Edits to a nanobody against a Microbacterium 4'-phosphopantetheinyl transferase domain-containing protein

Target sequence: MPDDAADDSMTAGAPVVIRRSGAVLAWTAAPFRTSARLIGRTLLAGMLAPGASLGQVCPACGGPHGPLLVRVGDAPGPLVSVSYADGFVAVGVAPEGARAFGIDVEFDDAATRRAVGEAIGARMVSSWTRGEAVAKARRTGLRGALPRTMPRRSADRSGSACHEPASAGRHDHDEWTTPAADAHRALGGFDIRIDSPRRAVLSVALA

Starting nanobody, numbered sequentially along the chain: EVQLVESGGGVVQPGGSLRLSCVASRIGYHLKLVAWYRQTPGNQRDWLATIVSDSLKFYADSVKGRFTVSRDNAKNTVYLQMNSLRPEDTALYYCRDVVNDYWGQGTLVTVSS

The two are predicted to dock like this:
């Protein structure tokens, strides 16, 4: 089968880059046979200051997993986050001075909505992606719970899910905050609807 | 406040080649995610190519195989190499810093016999 996988070019459309609440967010479809991890790190590197380096060293074991960390010279850089859905990569760079940051992306289709319902009793994919983004944000700024893996249909128990974020304190439906009592500190966030190449929800948590 | 500056446009015969360059106007401003576009009179700008790194580049189907985007980090310059040029490639060519949404004024490419 001839394909473009051996070529250093891609046939997917241009990566999308937006700015919101001081964060820079980007996403792209991962080309066939191209590592989503490589794409995510490469996108982040292109969005960071010159001389910034990315590392991933687990604070518990020293292995190459856990949160991505940015350094600029010998100083800490901005917080970053990466999320994957099948064939899709989303990345974010937090605003200057952010103390917590996390993102999560999932496709918004009937199968995913069913899985969310079974896992946490919620109807919207955003209920899952918000919880995951918050968990990631707590790990980058504070020690916190690991993100939960969304179970696939039938084999998993419902009722172990995080509580949905409290209602947003704004007139914009896609903005939200966590209850302060749940975390000793509230986190804020927002959702982005992605319509192309597939419908997806990207949730962003930050403080 | 930052402007990008394109150069390298000109007149070339069909089948010829040109290399366009894109630089930032401000010293110390580093180009990051850069995209190339072109525009003909009365039409919207068409996206052509985006470079994120030497190993991550994106091309529109209309130019894949003929155009190559590249970067020289030491010179803080992004290039668009255009080969096998056709009369329909005649357009005003722009580069854009995709992260900060800065544009250049464009450089004209004319492909004519």
């Amino acid at each position: 089968m001839p394909d473009d996988a051996a070529d250093d070019s891609m046939t997917a459309g241009a990566p999308v880059v937006i700015r919101r609440s001081g964060a820079v967010l980007a996403w792209t479809a991962a080309p066939f046979r191209t590592s989503a991890r490589l794409i995510g790190r490469t996108l982040l590197a292109g969005m960071l200051a010159p001389g910034a380096s990315l590392g991933q060293v687990c604070p518990a074991c020293g292995g190459p997993h856990g949160p991505l960390l940015v350094r600029v010279g010998d100083a800490p850089g901005p917080l970053v986050s990466v999320s994957y859905a099948d064939g899709f990569v989303a990345v974010g760079v937090a605003p200057e001075g952010a103390r917590a940051f996390g993102i999560d992306v999932e496709f918004d289709d009937a199968a995913t909505r069913r899985a969310v319902g079974e896992a946490i009793g919620a109807r919207m994919v955003s209920s899952w992606t918000r919880g995951e983004a918050v968990a990631k944000a707590r790990r980058t700024g504070l020690r916190g719970a690991l993100p939960r893996t969304m179970p696939r249909r039938s084999a998993d128990r419902s009722g172990s899910a995080c509580h949905e974020p409290a209602s947003a304190g704004r007139h914009d439906h896609d903005e939200w905050t966590t209850p302060a009592a749940d975390a000793h500190r509230a986190l804020g966030g927002f959702d982005i609807r992605i319509d192309s190449p597939r419908r997806a929800v990207l949730s962003v948590a930050l403080a | 406040e930052v402007q990008l500056v394109e150069s390298g446009g000109g007149v070339v015969q069909p089948g010829g080649s040109l290399r366009l360059s894109c630089v930032a106007s401000r010293i110390g401003y580093h180009l990051k995610l850069v995209a190339w576009y072109r525009q003909t009179p009365g039409n919207q700008r068409d996206w052509l190519a985006t470079i994120v790194s030497d190993s991550l580049k994106f091309y529109a189907d209309s130019v894949k195989g003929r155009f190559t985007v590249s970067r020289d980090n030491a010179k803080n310059t992004v290039y668009l190499q255009m080969n096998s040029l056709r009369p329909e490639d005649t357009a005003l060519y722009y580069c854009r810093d995709v992260v900060n949404d800065y544009w250049g004024q464009g450089t004209l490419v004319t492909v004519s016999s």

All structures and effects on binding described here are computed predictions, not measurements.

The first design combines D54E, F58L, Y59W and V99T and ranks far worse than the starting nanobody. Originally, F58 in CDR2 lies against target M10 and P15, V99 in CDR3 makes a backbone hydrogen bond to target R19, and D54 and Y59 contribute little contact. The variant cannot be placed reliably on the target, so the cause is unresolved.

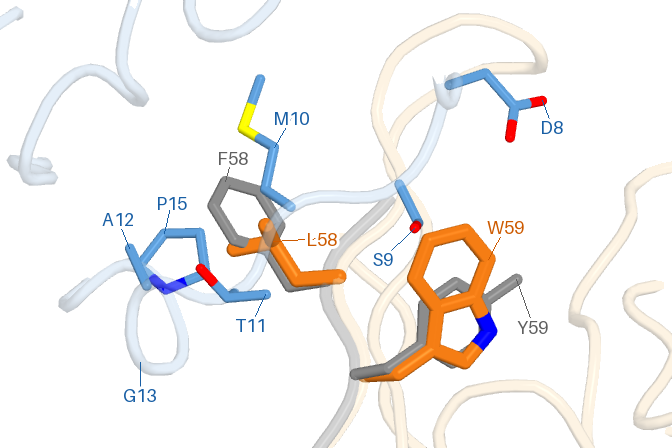
F58L and Y59W overlaid on the earlier pose near target M10 and P15, with old side chains gray, new ones orange and target residues blue. These views use one predicted model apiece and draw its polar contacts as dashes; the discussion ignores those that don't recur across predictions.

Together, L33P, T50N, F58Y and V99I give a much poorer predicted binder. L33 in CDR1 had rested on target G46, and T50 and F58 on target P15. Proline may distort CDR1, and the more polar N50 and Y58 may suit P15 less well, but no dependable pose is available to check this.

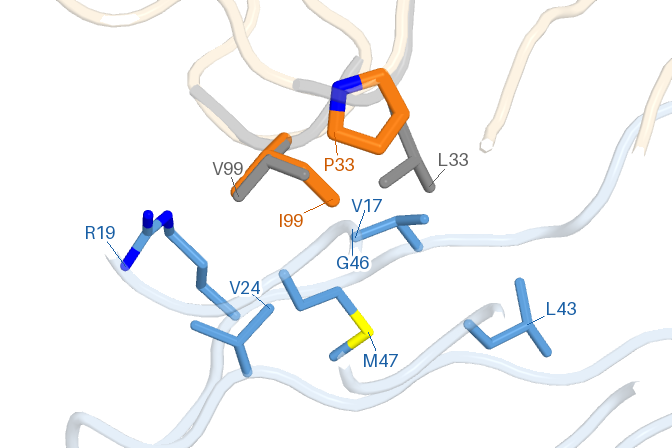
L33P and V99I overlaid on the earlier pose, near target V17, R19, G46 and M47.

The set L56F, F58G, V98K and N100Y is predicted to destabilize the complex greatly. The original residues cover target M10, P15, V17, I39 and T42, and N100 hydrogen-bonds to target R19. The new arrangement is uncertain, though glycine removes a nonpolar ring and lysine could bring a positive charge near R19.

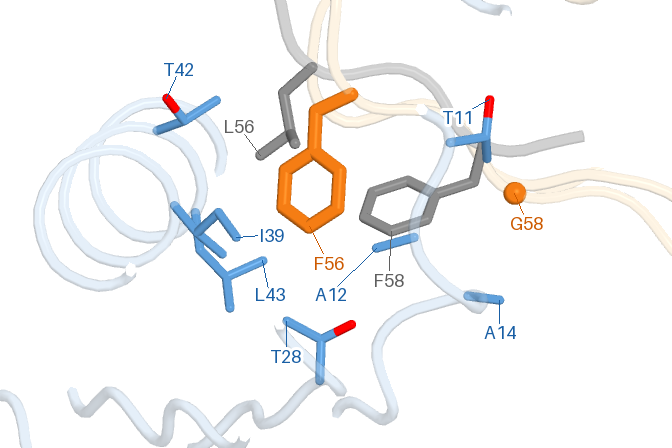
L56F and F58G with target A14, I39, T42 and L43.

With L33F, Y59W and V99F, the design ranks worse. All three side chains grow, at positions beside target G46, M10 and R19, respectively. Crowding is possible, but the pose is too uncertain to implicate any one edit.

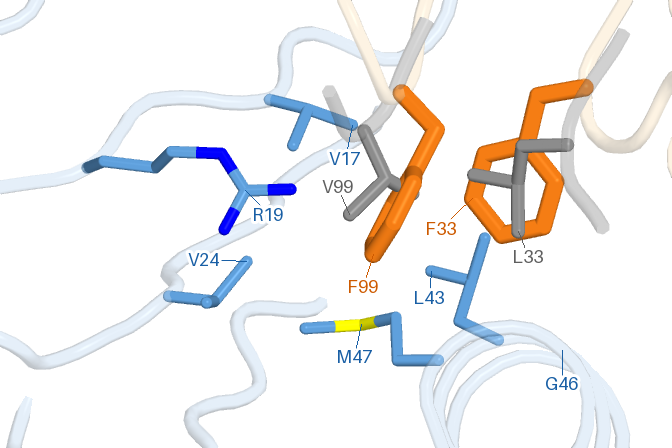
L33F and V99F with target V17, R19, G46 and M47.

Combining V52I, D54S and L56R in CDR2 is expected to reduce affinity sharply. V52 and L56 had covered the target helix at I39, T42 and L43. A charged arginine plausibly fits this largely nonpolar patch badly, although no reliable placement emerges.

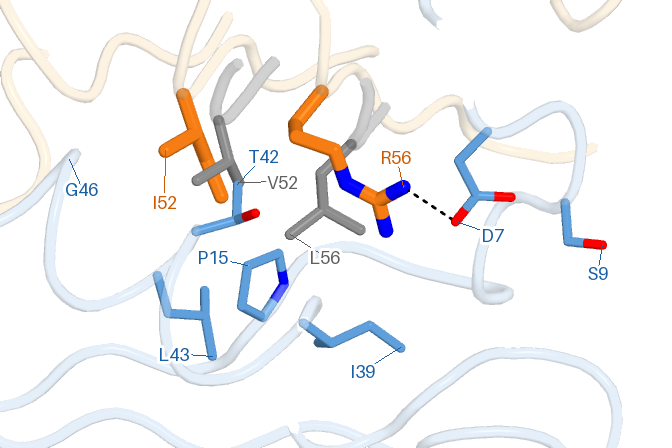
V52I and L56R with target I39, T42 and L43.

The pair L33R and V52I also ranks far worse. It puts a charge where L33 met target G46 and adds bulk where V52 met target T42 and L43. Either could disturb the fit against the helix, and the unresolved pose does not separate them.

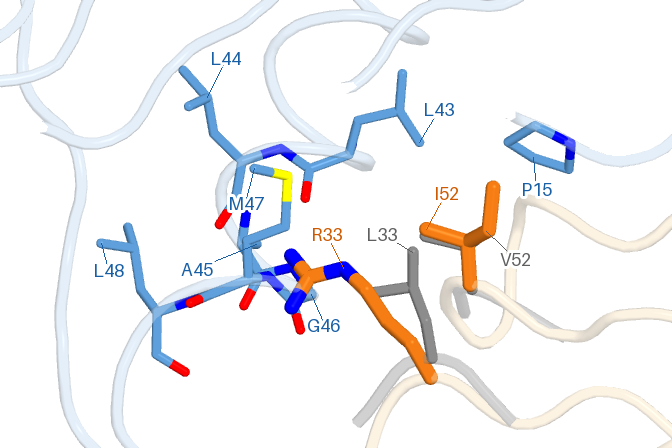
L33R and V52I overlaid on the earlier pose, near target L43, G46 and M47.

A design with L56Y and Y59K is a poorer predicted binder. Y59 only grazed target M10, whereas L56 sat against target M10, I39 and T42. Replacing the leucine is therefore the likelier cause, though the new contacts cannot be established.

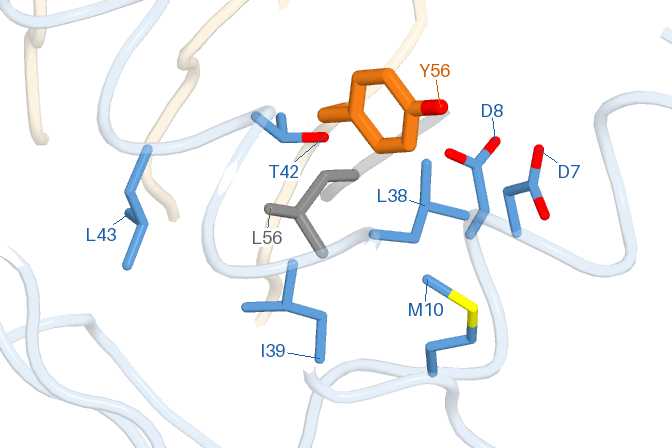
L56Y with target M10, I39 and T42.

The edits H30I, K32F, T50I and L56I are expected to hurt considerably. H30 had contacted target P50, while K32 lay on target G46 and hydrogen-bonded to the backbone of target L48. Phenylalanine's side chain cannot make that bond, but with the pose undetermined, the other edits may matter as much.

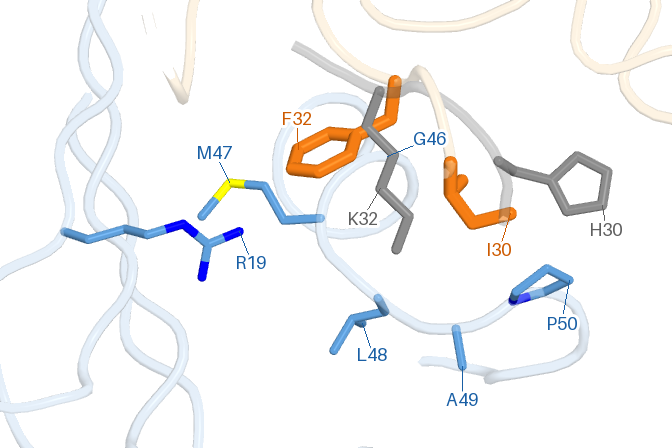
H30I and K32F with target G46, L48 and P50.

S53D with S55A leaves the ranking about unchanged. Position 53 gives up a faint contact with target T42, position 55 acquires one, and binder L33 loses its packing on target G46. These short side chains appear to offer the helix little. The starting nanobody remains the running best.

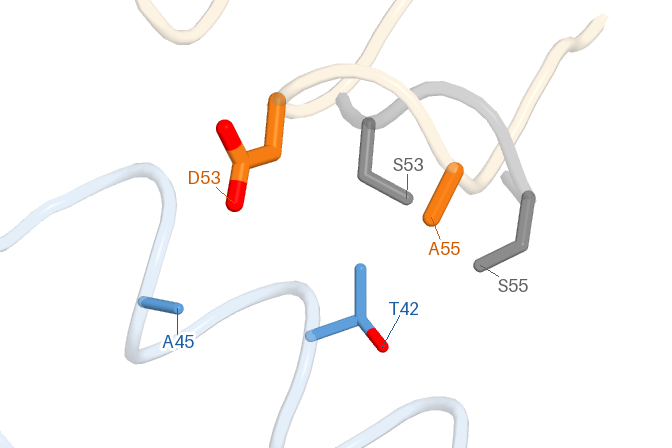
S53D and S55A with target T42 and A45.

S55L with V98E is predicted to stabilize the complex, and the design becomes the running best. L55, like the serine, has no steady contact. E98 keeps the valine's packing on target V17 and makes a backbone hydrogen bond to target R19, while V99 loses its own. Binder L56 gains target L43 and V99 gains target V24, but K32 and L33 loosen from target G46, and binder R96 approaches the like-charged R19. Glutamate may suit this positive neighborhood, although neither edit is isolated.

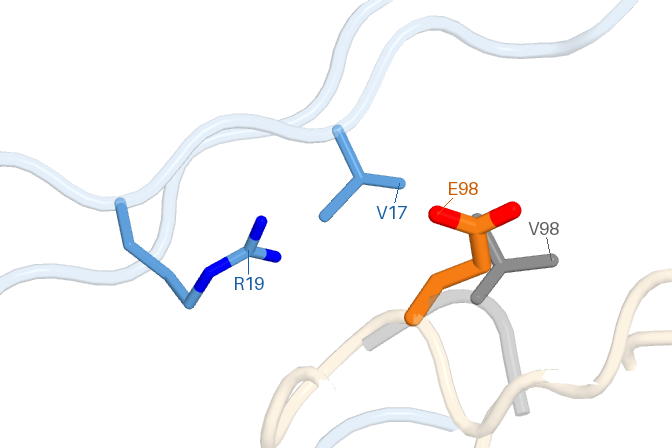
V98E with target V17 and R19.

Adding F58W and V99P yields no clear change in predicted binding, and neither is kept. F58 contacted only target P15, whereas the larger W58 spans target G13, A14 and P15 and hydrogen-bonds to the G13 backbone. P99 retains target M47 but loses V24. As the pose shifts, binder K32 regains target G46 and bonds to the backbones of target A45 and L48, while binder W47 leaves target G13 and L56 leaves target L43. Gains and losses may cancel.

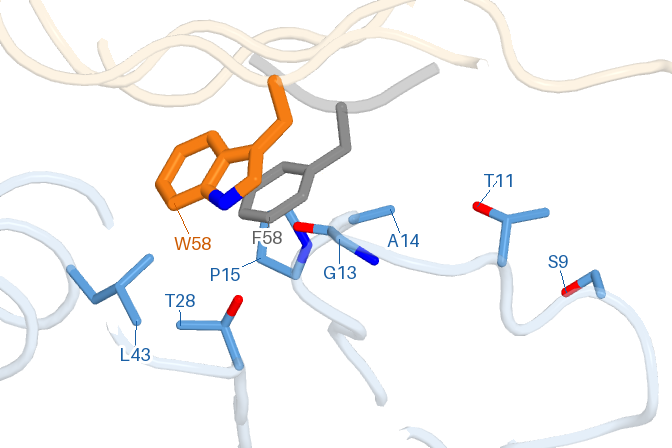
F58W with target G13, A14 and P15.

L33F, S53R and V99P together rank better and are carried forward. Where leucine only brushed the target, F33 settles against P15, V17, L43, G46 and M47, apparently filling a nonpolar hollow between strand and helix. L33F appeared earlier in a poorer design, so its value may depend on the accompanying edits. R53 extends the serine's marginal contact into packing along target T42, A45 and G46. P99 again keeps target M47, and binder K32 makes the same gains as in the previous design.

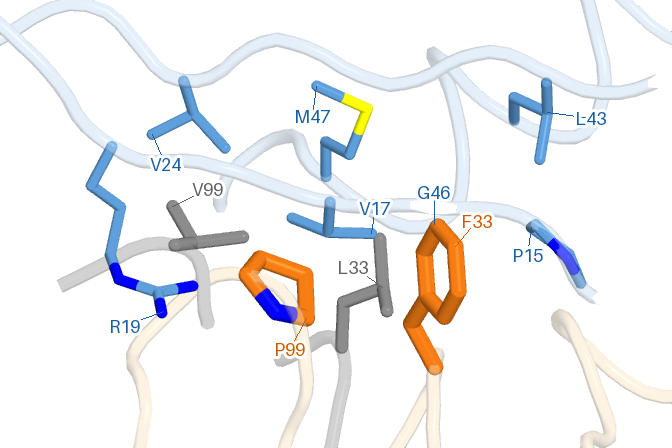
L33F and V99P with target P15, V17, L43, G46 and M47.

The combination R53S, L55S and F58W is expected to reduce affinity and is dropped. W58 reaches target M10 and G13 through P15, bonding to the A12 and G13 backbones. However, the serines surrender R53's packing along the helix and the contact L55 had by now made with target T42. Binder T50 also leaves target P15, and E98 leaves target V17. The lost helix coverage plausibly outweighs what tryptophan adds.

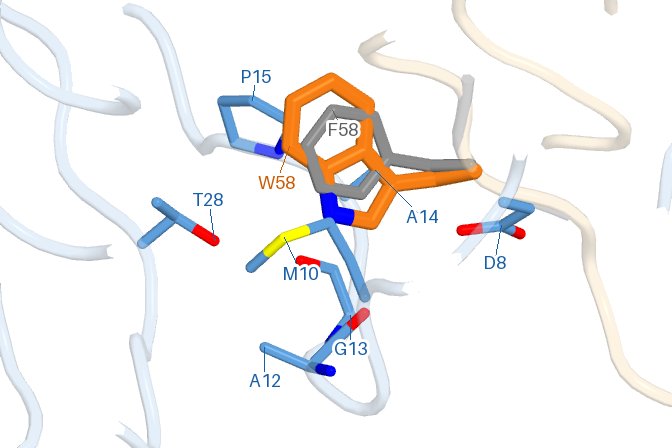
F58W near target M10, G13, A14 and P15, with the earlier binder overlaid on the new pose.

Y29S, H30D, D54E and F58W give a better predicted binder, which becomes the running best. W58 again covers target G13 through P15 and bonds to the G13 backbone, this time with R53 and L55 retained. S29 newly skims target P50, D30 contacts it as histidine did, and position 54 still has no steady partner. Binder T50 loses target P15, and R53 loses target G46. W58 makes the clearest new contacts, but its mixed history prevents crediting it alone.

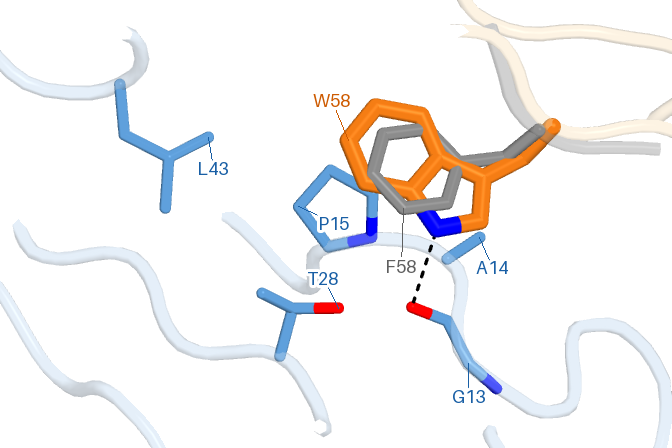
F58W with target G13, A14 and P15.

With L55Q, L56H and R96Y, the design ranks far worse and is discarded. Q55 trades packing on target L38 for a hydrogen bond to target T42. H56 keeps T42 and bonds to target D8 but loses target I39. Y96 replaces the like-charge approach to target R19 with a hydrogen bond. The new polar contacts seem not to repay the loss of leucine packing on the helix.

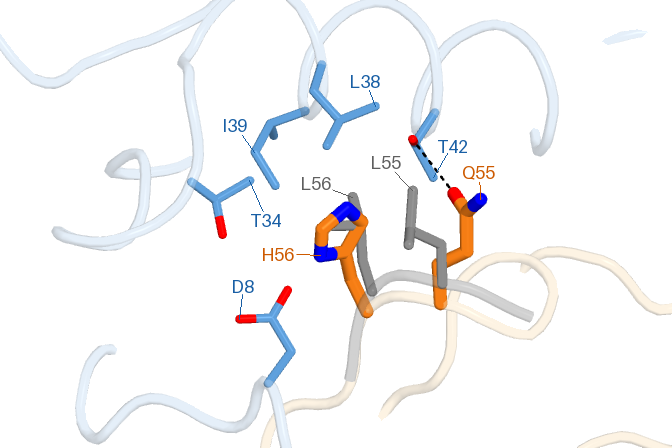
L55Q and L56H with target D8, L38, I39 and T42.

The best design overall carries Y29S, H30D, L33F, S53R, D54E, S55L, F58W, V98E and V99P. It ranks far better than the starting nanobody and has a confidently predicted interface.

Final sequence: EVQLVESGGGVVQPGGSLRLSCVASRIGSDLKFVAWYRQTPGNQRDWLATIVRELLKWYADSVKGRFTVSRDNAKNTVYLQMNSLRPEDTALYYCRDEPNDYWGQGTLVTVSS

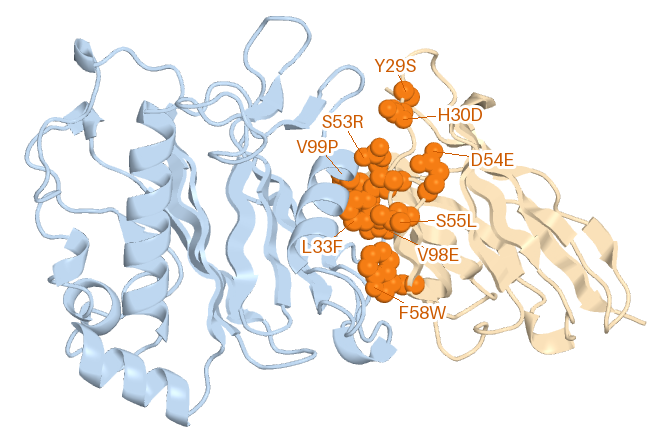
The final complex, with the target pale blue, the binder pale orange and side chains that differ from the start shown as orange spheres.

The predictions favor broad, mostly nonpolar coverage of the target helix from L38 to M47, though no edit was tested alone. On the binder, this means phenylalanine at 33 between helix and strand, valine at 52, a long side chain such as arginine at 53, leucines at 55 and 56, and lysine at 32 against target G46. Tryptophan at 58 suits the target's G13–P15 loop when the helix contacts are preserved. In CDR3, P99 rests on target M47, and acidic residues sit near target R19, with E98 making a backbone hydrogen bond and D101 a salt bridge. The predictions disfavor shortening 53 and 55 together, exchanging helix packing for polar contacts, and replacing L56, which accompanies a poorer ranking every time it is tried.